# A nanobody against a DUF86 domain-containing protein

Target, a DUF86 domain-containing protein from Anaerolineae: MRSEAQYLIDMVEAADAVARFLDGIERDAFLQDELRQSAVIQKIGVIGEAAGKISPELRGRYPDVSWSKIVGMRNLLVHGYFSIKETIVWTTATQSVPQLRTRISKILVQEFGIKL

Starting nanobody, numbered sequentially along the chain: EVQLVESGGGLVQPGGSLRLSCAASGRTDSIFTMAWFRQAPGQEREFVAGINWYNDKTLYADSVRGRFTNSRDNSKNTLYLQMNSLRAEDTAVYYCAAEIGLFGGDDFSASDVDYWGQGTLVTVSS

Computed backbone of the complex, before any changes:
Amino acid sequence: MRSEAQYLIDMVEAADAVARFLDGIERDAFLQDELRQSAVIQKIGVIGEAAGKISPELRGRYPDVSWSKIVGMRNLLVHGYFSIKETIVWTTATQSVPQLRTRISKILVQEFGIKL
Amino acid sequence: EVQLVESGGGLVQPGGSLRLSCAASGRTDSIFTMAWFRQAPGQEREFVAGINWYNDKTLYADSVRGRFTNSRDNSKNTLYLQMNSLRAEDTAVYYCAAEIGLFGGDDFSASDVDYWGQGTLVTVSS
């Protein structure tokens, strides 16, 4: 029970890190910034890793979250993420990750009473 | 934003062929996967064929494997579905679908689709 809450917290904190890394950053600047790209990719990997630790029971209560896709982000990074275009990383970080952050924070409140 | 426009639907006899096209426009460099779904009257949208846009890996529903072929135009943001040996049960509205952002994984789910086309009707009838 307590360890599942920590994995959800890890996801939210990683998502918040992505937001900080991109604060004030334009798309074209991001596409030319290998250091920032690497930092964002690392946090996306943390999100996928933490999602893989969540129990099937909890995941089953929230089927509107695409758990298999989120876990699969980590597998793509392991299998050769260098082939993934930085435009895809940008879209993931600026659209998918904030939406996921919102959903995971609600799960934390509902399941564990934790407000971040 | 991504816009998807399907074309190529129509009326065809059983055993016939059709080629569907889906032209993608807008922020197409954000597309990770593209797919075809179909919906018969009174049914949910079902996956037909998908392609991972970054490595060209394809996946097919069992009901169409061997009869339908997904492909893409190297010089355009266009997805094709070649449909051969058509059957009455293939009658449906066919939708082009796109998922944006990094969604690694092992399936194509309608709930994960970010952008849908308007659909193109395929009728297989004598």

All structures here were modeled, so every effect on binding is a prediction rather than a measurement.

## The CDR3 flank

In round 1, D56G/S109R/S111R moved predicted binding upward. None of the old side chains had held a steady contact, nor did Gly56 in CDR2. Both new CDR3 arginines hydrogen-bonded to the backbone of target Pro63, and Arg109 also bonded to target Ser66. Arginine's length and hydrogen-bond donors suit an exposed loop backbone, which probably explains the gain. This variant became the incumbent.

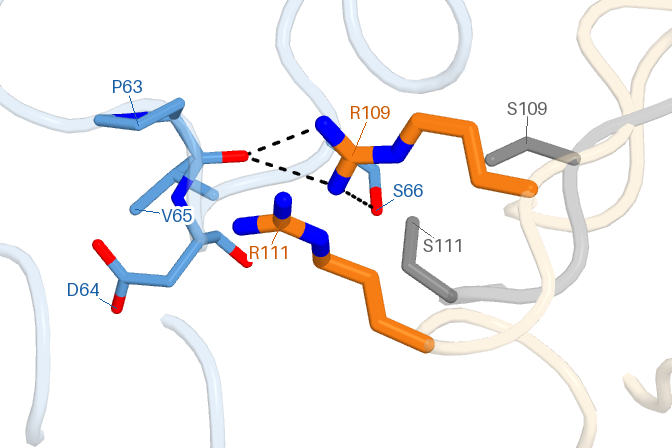
S109R and S111R near target Pro63, Asp64, Val65 and Ser66, with old side chains gray, new ones orange and target residues blue. In every panel, a dashed line is a polar contact in that particular model; only those that persist from model to model count as bonds in the text.

## CDR1 and CDR3 along the helices

Round 2 tried S30D/T58I/F103P, which was predicted to associate far less readily than the incumbent. In CDR1, Ser30 had rested against target Thr91; Asp30 hydrogen-bonded to it and formed a salt bridge with target Arg27. Position 58 stayed out of contact. Phe103 had packed against target Ile70, Met73, Thr92, Ser96 and Leu100, whereas Pro103 lay against Met73 and Leu76. That shift may have been costly in this combination.

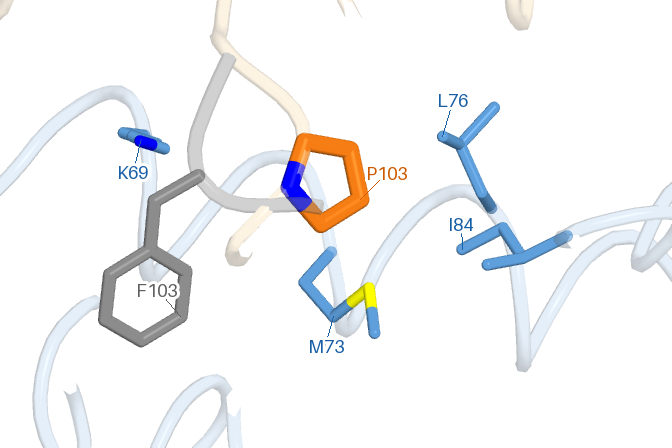
F103P near target Lys69, Met73, Leu76 and Ile84, with the old binder laid onto the new pose.

With D29E/I100R/D112G in round 3, the binder was expected to bind far less readily, and no reliable pose emerged. Asp29 had paired with target Arg27 and contacted Thr87, binder Ile100 had leaned on target Thr91, and Asp112 had engaged target Ser66 and Lys69. Lengthening one acid, removing another and inserting a bulky cation could each have disturbed the fit.

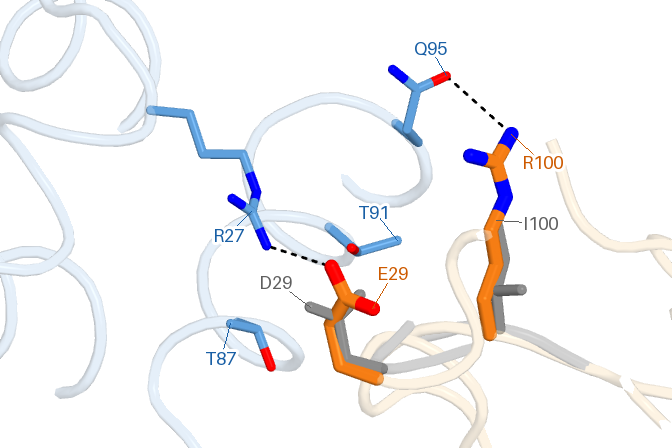
D29E and I100R near target Arg27, Thr87, Thr91 and Gln95.

## The CDR2 edge and CDR3

Following Y54L/R109S in round 4, the modeled complex was less stable. Tyr54 had only grazed target Ser83, while Leu54 packed against target Ile88. Ser109, however, made neither of the arginine's bonds to target Pro63 and Ser66. Losing that reach seemed the likelier cause.

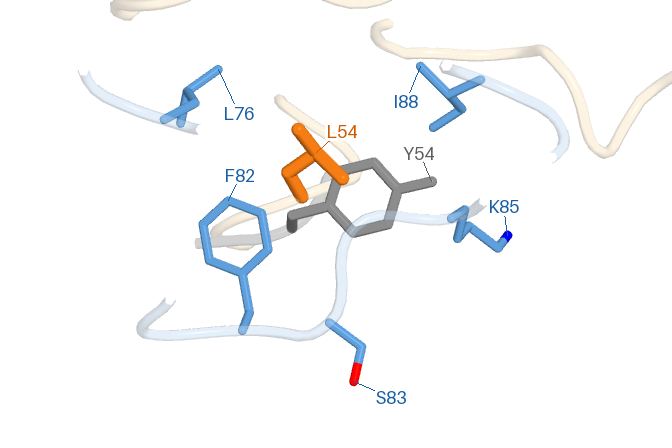
Y54L near target Leu76, Phe82, Ser83, Lys85 and Ile88.

Predicted affinity after Y54F/I100N/R111Q, in round 5, was reduced. Phe54 settled against the target's hydrophobic Leu76, Ile84 and Ile88, and Asn100 still touched target Thr91. Gln111 merely brushed target Pro63 and Asp64, giving up the backbone bond. That loss, or a polar amide replacing isoleucine, may have outweighed the added packing.

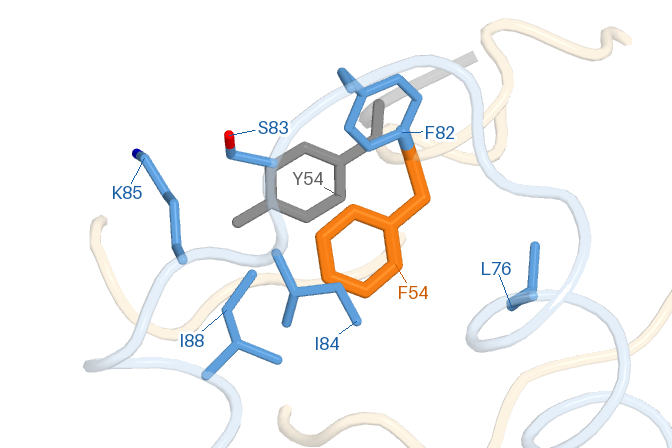
Y54F near target Leu76, Phe82, Ser83, Ile84, Lys85 and Ile88.

## The CDR3 tip and its supports

In round 6, F103Y/F108M/R109Y moved computed binding downward. Tyr103 lay against target Lys69 instead of the patch around Ile70 and Met73, perhaps because its hydroxyl suited that largely nonpolar spot poorly. Met108 only skimmed Lys69, replacing a residue with no steady contact, and Tyr109 lost the arginine's hydrogen bonds.

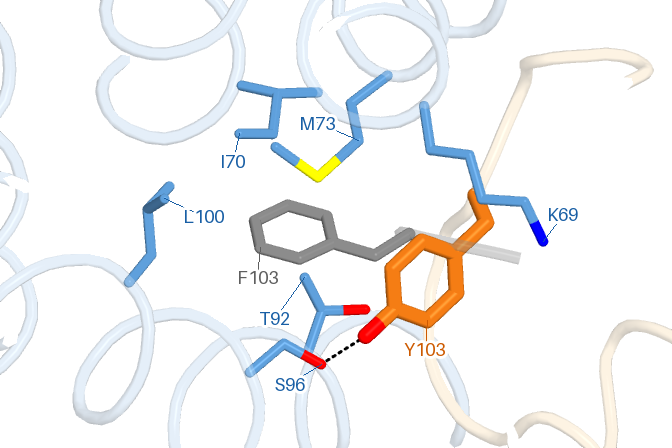
F103Y near target Lys69, Ile70, Met73, Thr92, Ser96 and Leu100.

The G101D/G105I variant of round 7 was predicted to associate far less readily and had no dependable pose. Gly101 had lain lightly against target Ile88, Thr91, Thr92 and Ser96, and Gly105 beside Lys69. Glycine fits tight spaces and allows unusual backbone angles, so side chains here may have crowded the target or distorted the loop.

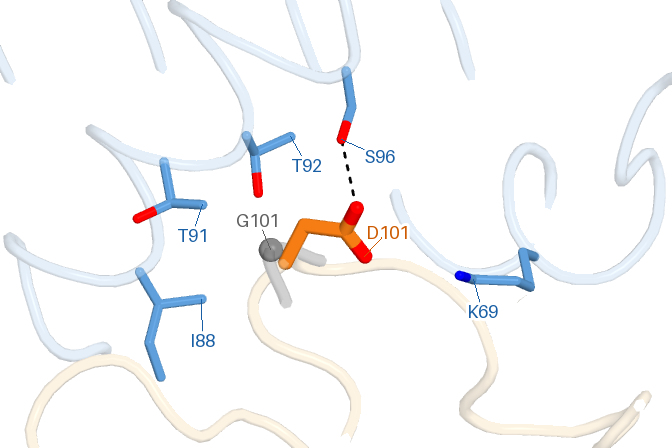
G101D near target Lys69, Ile88, Thr91, Thr92 and Ser96.

Carrying L102G/D107Q/R111K in round 8, the binder was expected to bind far less readily. Gln107 kept the aspartate's hydrogen bond to target Ser68, and Lys111 kept the bond to Pro63. Gly102 retained a backbone bond to target Thr92 but lost the leucine's packing on Met73, Ile84, Ile88 and Thr92. Emptying that hydrophobic site was the most plausible cause.

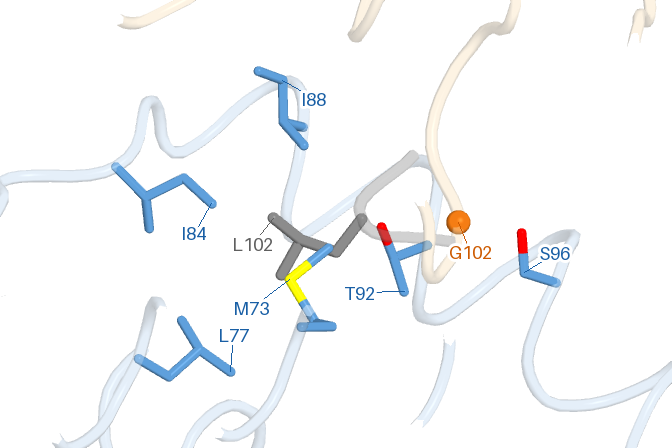
L102G near target Met73, Leu77, Ile84, Ile88, Thr92 and Ser96.

Following E99L/L102E in round 9, the complex was predicted to be far less stable, with no trustworthy pose. Leu99 could not supply Glu99's salt bridge to target Lys69, while Glu102 put a charge where leucine had met nonpolar surface. Either mismatch could have been enough.

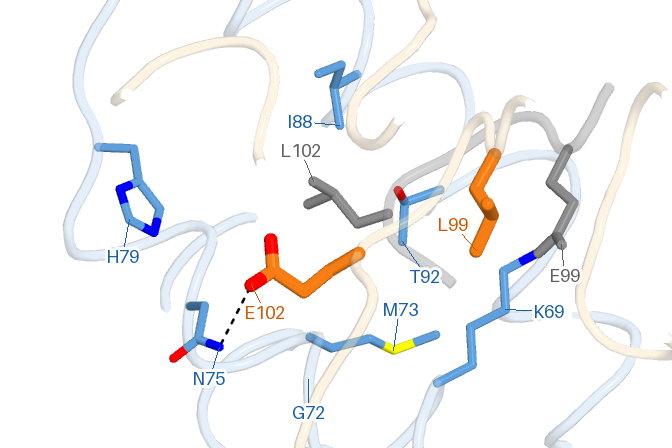
L102E and E99L near target Lys69, Gly72, Met73, Asn75, His79, Ile88 and Thr92.

Computed affinity after I100L/R109Q/D112N, in round 10, fell sharply, and the binder could not be placed with confidence. Leu100 reshaped the side chain that had met target Thr91, and Gln109 shortened the one that had reached Pro63 and Ser66. Asn112 kept aspartate's size but not its charge, suggesting that the salt bridge to target Lys69 mattered.

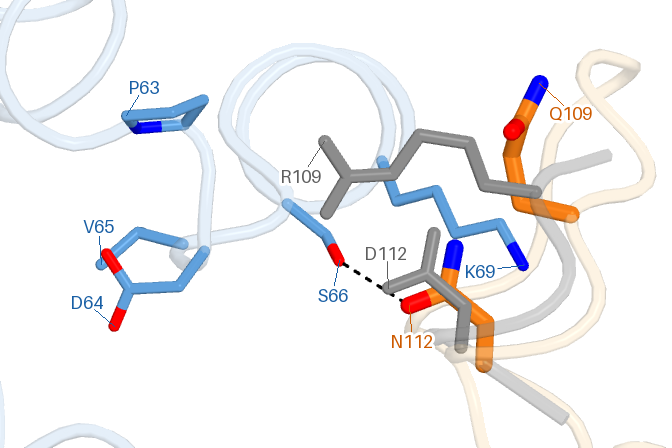
D112N and R109Q near target Pro63, Asp64, Val65, Ser66 and Lys69.

## Around target Ile88

In round 11, Y54E/G101F sent predicted binding steeply downward and left the pose unresolved. Tyr54 had made only a glancing contact with target Ser83, but Glu54 introduced a charge near hydrophobic surface. Phe101 put a large ring where glycine had sat close to the helix, so crowding was again a reasonable suspect.

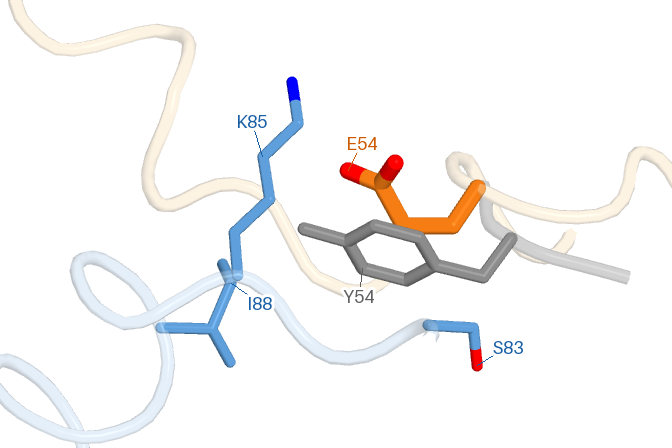
Y54E near target Ser83, Lys85 and Ile88, with the variant laid onto the earlier design's pose.

Round 12's L102V/F108N variant was modeled as associating far less readily. Position 108 had no steady contact before or after. Val102 only grazed target Lys69, Met73 and Thr92, losing the leucine's packing and backbone bond, and binder Asp112 lost its salt bridge to Lys69. Valine is hydrophobic but was probably too short for this site.

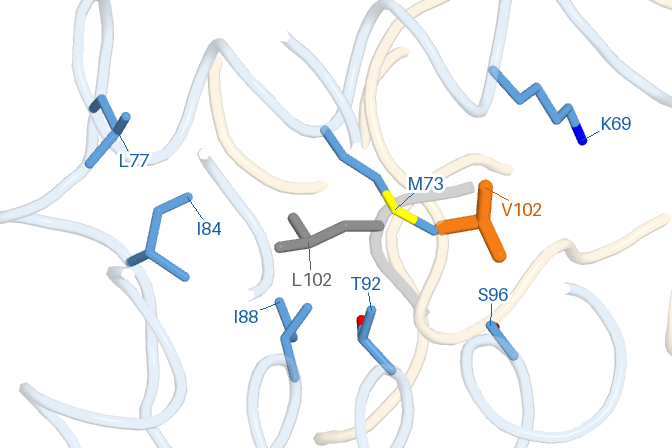
L102V near target Lys69, Met73, Leu77, Ile84, Ile88, Thr92 and Ser96.

With F32T/I100V/G104T in round 13, the binder was expected to bind more readily. Phe32 had packed on target Leu76, whereas Thr32 met Ile88. Val100 kept the contact with target Thr91, to which binder Ser30 now hydrogen-bonded, and Thr104, like the glycine, just brushed target Lys69. Smaller side chains at 32 and 100 may have seated the binder better, though no edit was isolated. This variant became the incumbent.

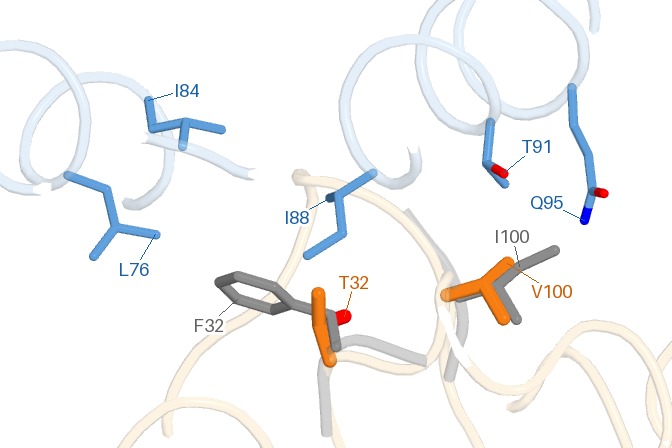
I100V and F32T near target Leu76, Ile84, Ile88, Thr91 and Gln95.

## The CDR3 loop and neighboring CDRs

Following S30D/W53L/F103P in round 14, the modeled complex was less stable. Asp30 kept serine's contacts with target Thr91 and added packing on Thr87, while position 53 stayed out of contact. Pro103 met target Ile84, away from the phenylalanine's patch. Binder Asp29 lost its salt bridge to target Arg27, possibly disturbed by the adjacent new acid, and Leu102 traded target Ile88 for Ser96.

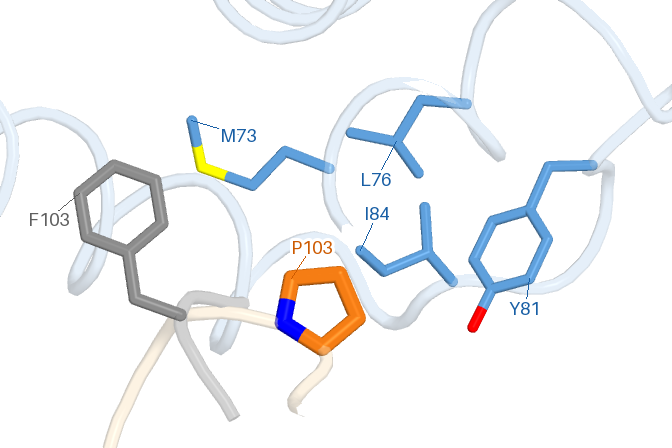
F103P near target Met73, Leu76, Tyr81 and Ile84, with the old binder laid onto the new pose.

Predicted affinity after G101P/D107N/R109S, in round 15, was greatly reduced, with no convincing pose. Pro101 constrained the backbone beside target Ile88, Thr91 and Thr92. Asn107 neutralized an acid that had bonded to target Ser68 and Lys69, and Ser109 was probably too short to reach Pro63. Their effects could not be separated.

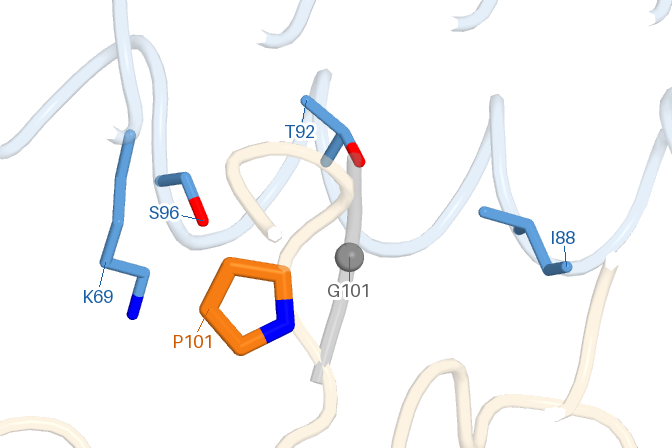
G101P near target Lys69, Ile88, Thr92 and Ser96.

In round 16, Y54L/F103P moved predicted binding upward. Tyr54 had by then packed on target Leu76, and Leu54 only skimmed Ile88. Pro103 kept the phenylalanine's contacts with target Ile70 and Met73 and added Lys69. Binder Leu102 gained a backbone bond to target Ser96 while leaving Ile88, and Arg109 gained one to the Asp64 backbone as Arg111 released Pro63. Proline may have stiffened the loop in a useful shape. Both edits had appeared in weaker variants, F103P always with S30D and Y54L with R109S, so their companions may have been responsible there. This variant was kept.

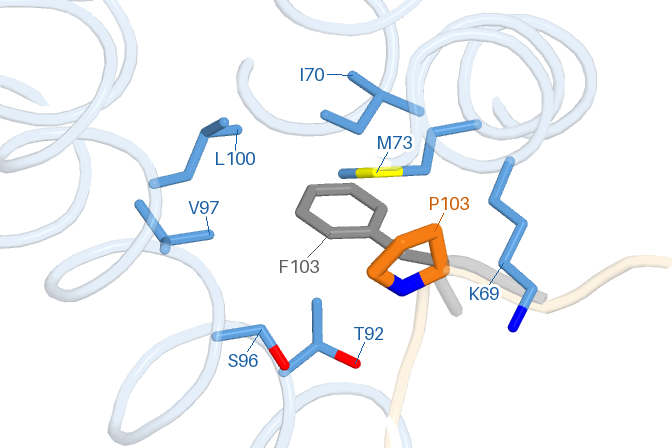
F103P near target Lys69, Ile70, Met73, Thr92, Ser96, Val97 and Leu100.

## What the target wants

The best design combined the edits of rounds 1, 13 and 16. It had a confidently modeled interface and was predicted to bind far better than the start.

Final sequence: EVQLVESGGGLVQPGGSLRLSCAASGRTDSITTMAWFRQAPGQEREFVAGINWLNGKTLYADSVRGRFTNSRDNSKNTLYLQMNSLRAEDTAVYYCAAEVGLPTGDDFRARDVDYWGQGTLVTVSS

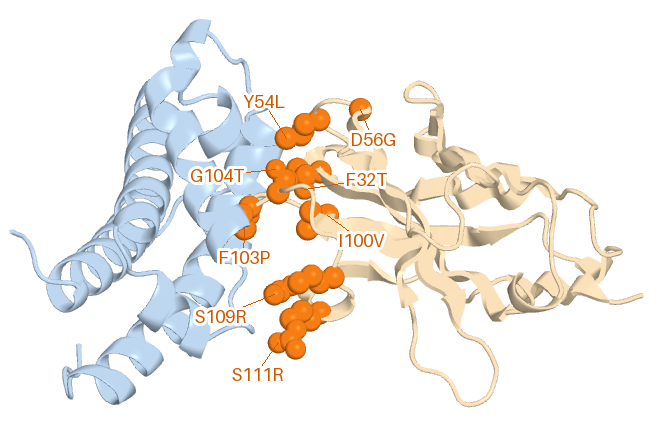
The final complex, with the target pale blue, the binder pale orange and side chains that differ from the start as orange spheres.

The predictions favor an interface carried mainly by CDR3. At its center, they favor leucine at 102, against target Leu76, Ile84 and Thr92, between glycine at 101 and a nonpolar residue at 103 that stays on target Ile70 and Met73. Around target Lys69 they favor the acids Glu99, Asp107 and Asp112, and on the flank, arginines at 109 and 111 facing the target's Pro63 to Ser66 loop. Elsewhere, they favor Asp29 opposite target Arg27, and compact Ser30, Thr32 and Val100 along target Thr87, Ile88 and Thr91.

They disfavor replacing Gly101, shrinking or charging Leu102, neutralizing the acids near Lys69, giving up Arg109 and adding an acid at 30. Because edits always came in groups, each preference remains an inference.